# Mutations in a nanobody designed against RuvA

The target was the Holliday junction branch migration complex subunit RuvA from Candidatus Kryptonia.

Target sequence: MIFALEGKVVSKSPTEVVIDVGGVSYLVYIPVTVYDKIGDVGSNVKLYTYLIVKDEEMFLYGFSSVEEREFFKLLISVSGIGPKMAQAIMSGMSVEELKNSIVQGDVSTLVSIPGVGKKTAERVIVELRDKIAKIEFAGKPLEFISSDQVEVRNEALLALISLGFTRQVAEKAIRLAIKENEKKEFTVEELVKLALRHVTSR

Starting nanobody, numbered sequentially along the chain: QVQLQESGGGLVQPGGSLRLSCAASGSAFSIYYIGWYRQPPGKQREWVATILYNGRTHYADSVKGRFAISRDNAKNTVYLQMNDLKPEDTAVYYCNAHLGDTESWGQGTQVTVSS

Backbone model:
Amino acid sequence: MIFALEGKVVSKSPTEVVIDVGGVSYLVYIPVTVYDKIGDVGSNVKLYTYLIVKDEEMFLYGFSSVEEREFFKLLISVSGIGPKMAQAIMSGMSVEELKNSIVQGDVSTLVSIPGVGKKTAERVIVELRDKIAKIEFAGKPLEFISSDQVEVRNEALLALISLGFTRQVAEKAIRLAIKENEKKEFTVEELVKLALRHVTSR
Amino acid sequence: QVQLQESGGGLVQPGGSLRLSCAASGSAFSIYYIGWYRQPPGKQREWVATILYNGRTHYADSVKGRFAISRDNAKNTVYLQMNDLKPEDTAVYYCNAHLGDTESWGQGTQVTVSS
């Protein structure tokens, strides 16, 4: 529903920020690591958001990247992990650290999280290891592309996966589409269309 | 429920040091993070430092390098070591614990930095 918010910081704390978007102020819950990246009150900020609806209340959670937003969605998909717990987990560990712990089967690190028992930690590892493999983006974002274009590539990849292509096929198609078009800036729709040509040519 | 009690505030000269304590009673296993906040005279409460369940720490820019947050799990106590204190550090200091869907605040302890 609400994918991103861009506006001015009205107030901030380690766990929430209020963003004014054209006269509408949104309360957004954030991991502490996101707080460290937000500028002072009055500065501009862009967060990638995810809407949670619970007991007829709505909560926005915000992140500094699409990768963080998608990882939050993965965390809450695991039985025993709610949005507040996922916010706390992502405050204590980066997405990269969490992925590494899951890939390596590091139960002891996950059990150290309040409210996470051995069963939940094992479930996180089993369920998320597969899901990480399916939606992991190729390598780190390129330092020479704008943050907007990293996001476009990530969204195009997720779109192709949601259409039923494997991660390997989708990544290859996106790389080929970018390489053949000599263009460094795409829209999500444009990149998906171009990438689909490379998938169907197989 | 978690109850929080701050101590260690007082009057100190610029450049001096204080150590604040936040003692938590109740279930420590449900605490995701404990933070220190401060309210300077006539201003809104502002964040100072946070320690997470895994021992990681985060600091406001204004206190980085001067303040250190730590915890003693055996005593269920979080400390804020404040070094190189400045007049602008004068405030009521509060600790806060985040417990899943709820939070708990202490009563506050006064820190005054003046010559």

All structures and binding effects described here were predicted by computation rather than measured.

(1) Y33R/L52I changed binder Y33 in CDR1, which lay against target T15 and A88, and L52 in CDR2, which touched target S91 and G92. Predicted binding was sharply reduced relative to the starting design, which remained the running best. The variant could not be placed reliably on the target. A charged arginine may have suited this uncharged patch poorly, although the two mutations were not separated.

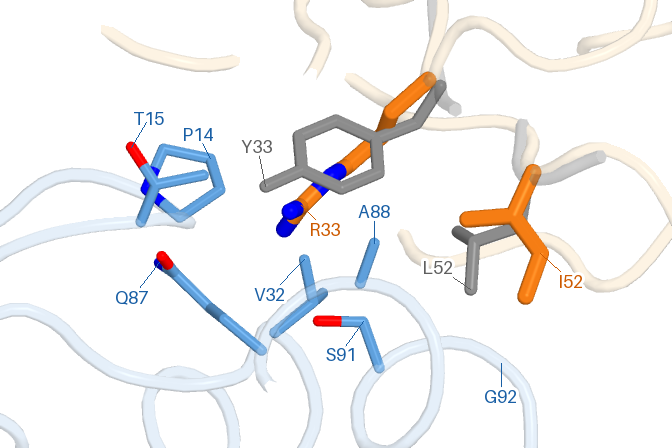
Y33R/L52I laid onto the earlier pose near target T15, A88, S91 and G92, with old side chains gray, new ones orange and target residues blue. Dashes in these pictures mark polar contacts in a single prediction; the description keeps to bonds found in a majority of the models.

(2) Y33M/N54Y replaced the same tyrosine and CDR2 residue N54, which hydrogen-bonded to the backbone of target G92. This variant ranked far lower and was dropped. Its binding mode was too uncertain to assign contacts. Loss of the ring at 33 or of the small polar side chain at 54 could have been responsible.

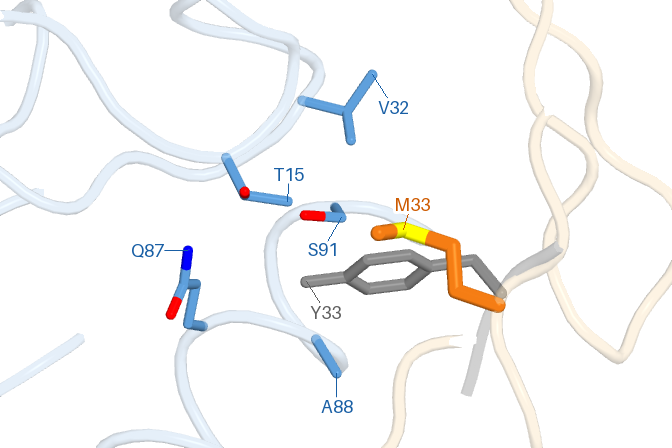
Y33M laid onto the earlier pose, with target T15, V32, Q87, A88 and S91.

(3) Y53W/H58M altered two CDR2 residues: Y53 rested on target S112, I113 and P114, while H58 touched target V32 and hydrogen-bonded to D36. The pair was predicted to strengthen binding greatly and became the running best. W53 covered target G92, I113 and P114, and M58 lay across target P14, V32 and Y35. Binder Y33 gained hydrogen bonds to target S91 and the backbone of Q87 and A88, while N54 lost its bond to target G92. Flexible, nonpolar methionine plausibly suited its hydrophobic surroundings better than histidine, though either mutation could have contributed.

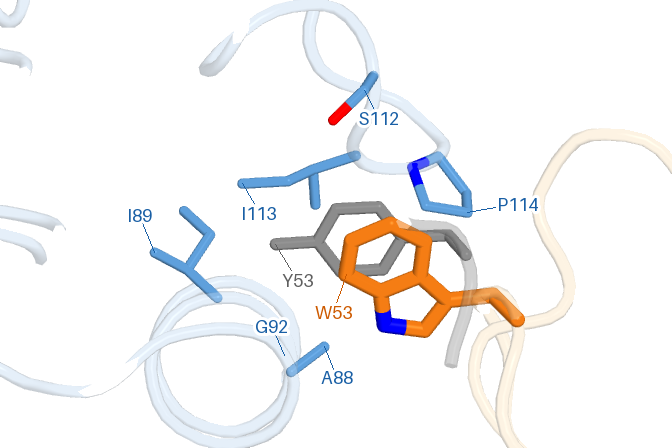
Y53W beside target G92, S112, I113 and P114.

(4) Y33F/M58Y removed the hydroxyl behind those new Y33 hydrogen bonds and put a ring in place of the methionine on target P14, V32 and Y35. Predicted binding was essentially unchanged, and the running best was retained. F33 contacted target T15, V32, A88 and S91, and Y58 kept the methionine's partners. Unless the effects cancelled, the ring at 33 mattered more than its hydrogen bonds.

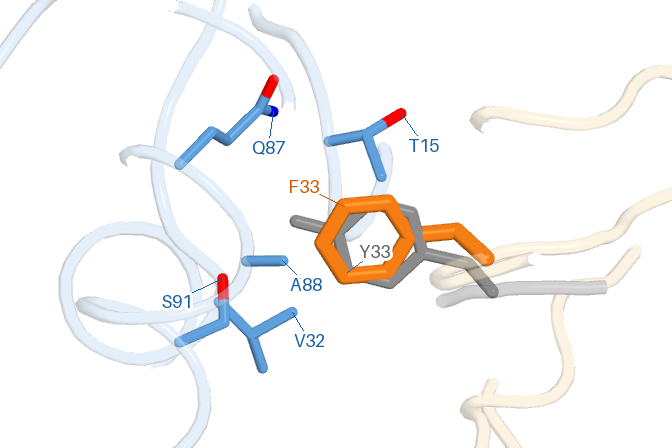
Y33F among target T15, V32, Q87, A88 and S91.

(5) S30G/L52F changed CDR1 residue S30, which grazed target P114, and L52, which now rested on target V32. The variant came out far behind in the prediction and was discarded. F52 reached target V32 and S91, but binder Y33 lost its packing on target A88 and its bonds to the Q87 and A88 backbone. The phenylalanine may have displaced Y33, or the glycine may have loosened CDR1.

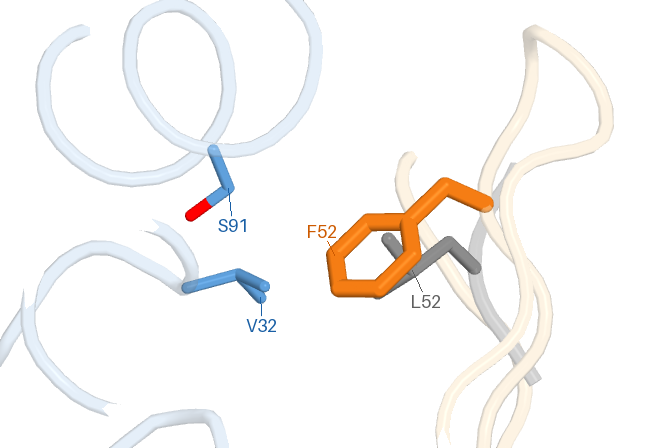
L52F next to target V32 and S91.

(6) Y33I/W53Y replaced Y33, which contacted target T15, Q87, A88 and S91, and W53, which covered target G92, I113 and P114. It ranked lower and was not kept. The nanobody shifted, I33 touched only target T15, and binder Y32 left target M85, A88 and P114. Y53 kept the tryptophan's partners and added a hydrogen bond to the backbone of target A88, so the shorter, branched residue at 33 seemed the likelier cause.

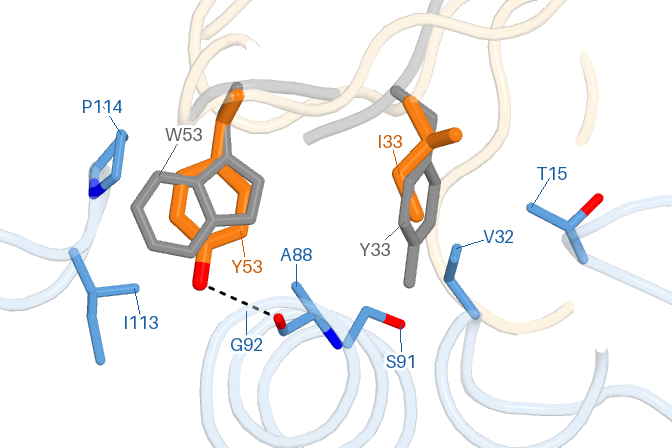
Y33I/W53Y with target T15, V32, A88, S91, G92, I113 and P114.

(7) I31N/G100L changed two residues at the fringe of the interface: I31 in CDR1 brushed target P114, and G100 in CDR3 brushed target K84 and M85. Predicted binding was improved, and both mutations entered the running best. L100 packed against target K84 and M85, whereas N31 remained marginal and binder Y32 lost its contacts with target M85, A88 and P114. Leucine probably supplied nonpolar surface that glycine lacked, matching the methionine and the lysine's aliphatic stem, although it was not tested alone.

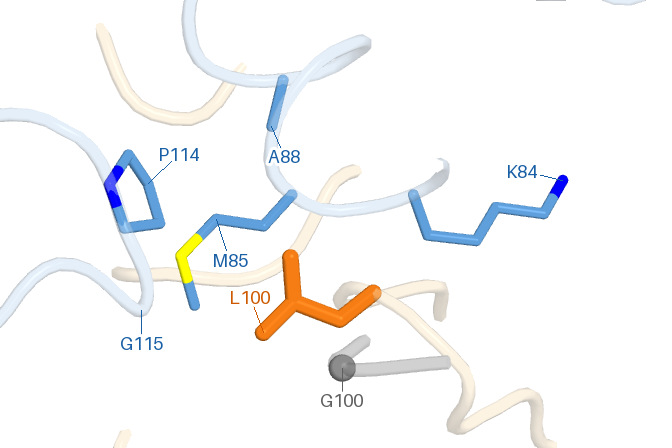
G100L near target K84, M85, A88, P114 and G115.

(8) Y33T/L52V shortened Y33, by then packed only on target T15, and L52, which lay on target V32. The pair was predicted to destabilize the complex severely and was set aside. Neither new residue held a steady contact, suggesting that both were too short to reach the target.

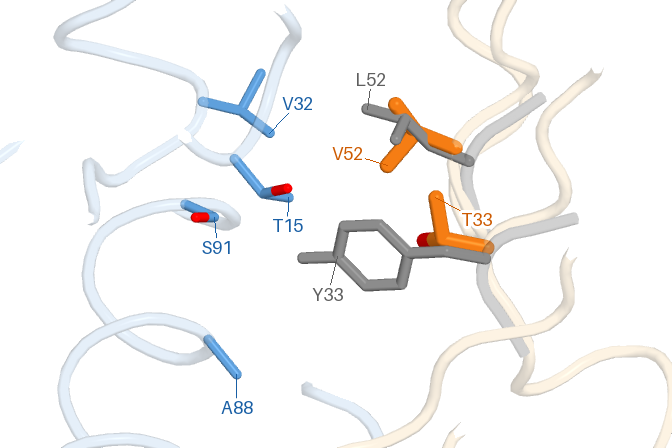
Y33T/L52V facing target T15, V32, A88 and S91.

(9) W53Y/H98L restored tyrosine where W53 touched target G92 and P114, and replaced CDR3 residue H98, which had no persistent target contact. The variant came out ahead in the prediction and became the running best. Y53 packed only on target P114, and L98 just reached target T15. Binder N31 settled onto target P114, and Y33 took over target V32 from L52. These small changes did not clearly explain the gain, but tryptophan was evidently not essential at 53.

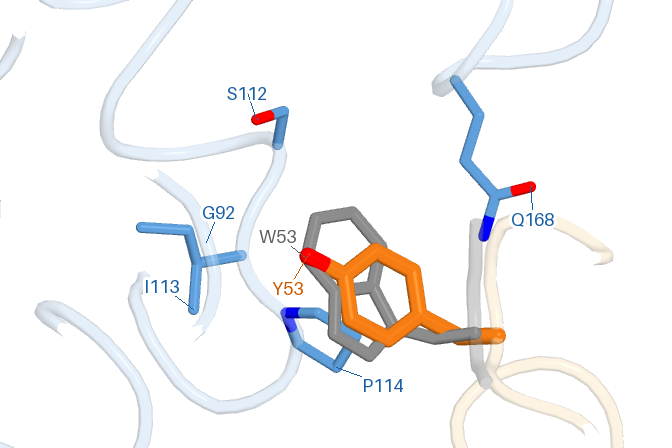
W53Y with target G92, S112, I113, P114 and Q168.

(10) Y33P/M58Y changed Y33, on target T15 and V32, and M58, on target P14, V32 and Y35. It ranked much lower, leaving the running best in place. Y58 added a hydrogen bond to target D36, but the pose shifted, P33 only skimmed target P114, and binder W47, L99 and L100 lost contacts with target Y35, P114 and M85, respectively. Because Y58 had been tolerated in variant 4, proline was the more probable cause.

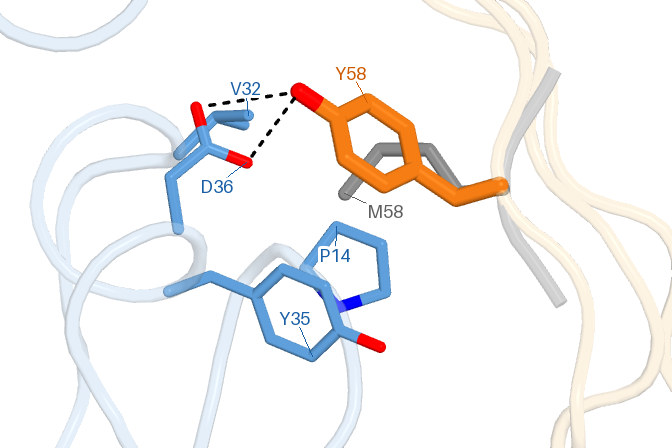
M58Y against target P14, V32, Y35 and D36.

(11) S30Q/D101L replaced S30, now without a steady contact, and CDR3 residue D101, which lay against target K84. The mutations were predicted to weaken binding markedly and were not adopted. Q30 made no lasting contact, and L101 still touched target K84. The contacts left the loss unexplained, though removing a negative charge beside a lysine may have contributed.

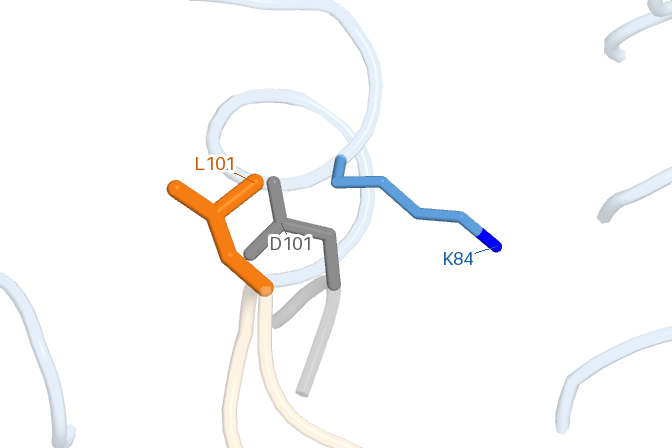
D101L beside target K84.

(12) N31D/M58W placed an acid where N31 touched target P114 and a larger side chain where M58 covered target P14, V32 and Y35. Predicted binding was greatly reduced, and the variant was dropped. Both residues kept their partners, and W58 even hydrogen-bonded to target D36, so the contacts offered no explanation. A charge against nonpolar proline or excess bulk at 58 were both possibilities.

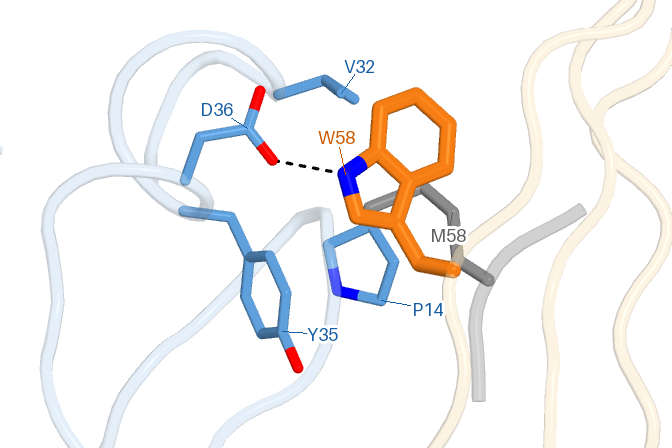
M58W with target P14, V32, Y35 and D36.

(13) Y33P/L98I altered Y33, on target T15 and V32, and L98, which lightly touched target T15. This variant fell far behind in the prediction and was not carried forward. I98 packed on target T15, but P33 had no stable partner. Binder N31 and L99 left target P114, and L100 left target M85. The resemblance to variant 10 again implicated proline, which lacks both tyrosine's reach and a backbone NH.

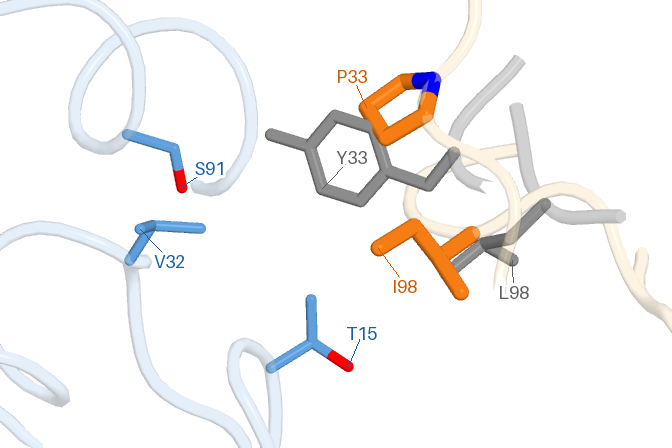
Y33P/L98I near target T15, V32 and S91.

(14) L52G/Y59R changed two CDR2 residues in slight contact with the target, L52 at V32 and Y59 at Y35. It ranked lower, and the running best stood. G52 made no steady contact, R59 remained peripheral, and binder Y33 lost target T15. Leucine may have helped position Y33, although an effect of the arginine could not be excluded.

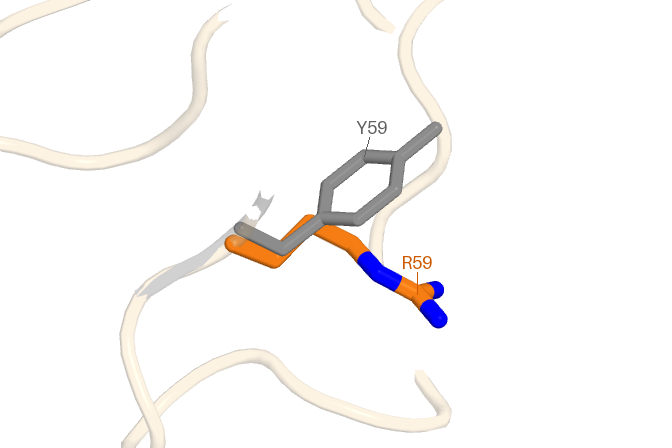
Y59R, with no target residue near enough to be drawn.

(15) Y53M/Y59I removed two binder rings, Y53 on target P114 and Y59 at the edge of target Y35. The pair was predicted to destabilize the complex strongly and was discarded. M53 still touched target P114, while I59 lost contact. Aromatic rings stack well on proline, which may have favored tyrosine at 53, but the change at 59 could also have mattered.

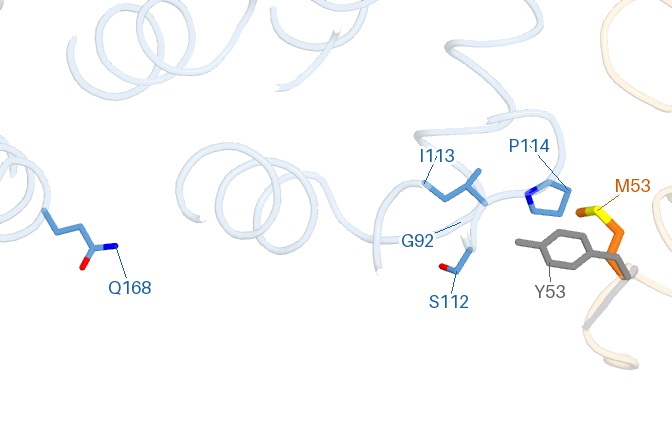
Y53M with target G92, S112, I113, P114 and Q168.

The best design overall was variant 9, which carried I31N/H58M/H98L/G100L relative to the start. It ranked far higher than the starting design, and its interface was predicted with confidence.

Final sequence: QVQLQESGGGLVQPGGSLRLSCAASGSAFSNYYIGWYRQPPGKQREWVATILYNGRTMYADSVKGRFAISRDNAKNTVYLQMNDLKPEDTAVYYCNALLLDTESWGQGTQVTVSS

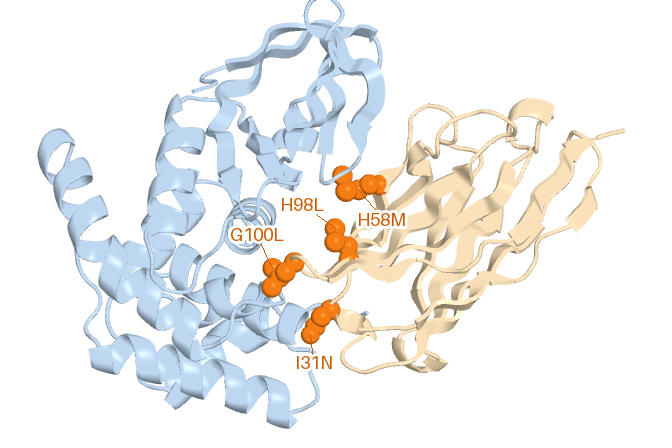
The final complex, with the target pale blue, the binder pale orange and side chains differing from the start as orange spheres.

Overall, the predictions favored mostly nonpolar coverage of two target patches. On the first, target P14, T15, V32 and Y35 were covered by binder Y33, M58 and framework W47, with T50 alongside. Position 33 appeared to need an aromatic ring, and position 58 suited methionine or possibly tyrosine. On the second, target P114 was met by binder N31, L99 and an aromatic residue at 53, and target M85 and G115 by L100. Leucine at 98 accompanied a gain despite little contact.

Among charged residues, binder R56 formed a salt bridge with target D36, and D101 lay against target K84. Binder D61 sat near the like-charged target D40, a possible liability that was not tested.

The predictions disfavored variants with a nonaromatic residue at 33, a replacement for L52 or Y59, loss of the acid at 101, or the N31D/M58W pair. An added hydrogen bond to target D36 did not ensure better predicted binding. Because every variant carried two mutations, these preferences for single positions remained inferences.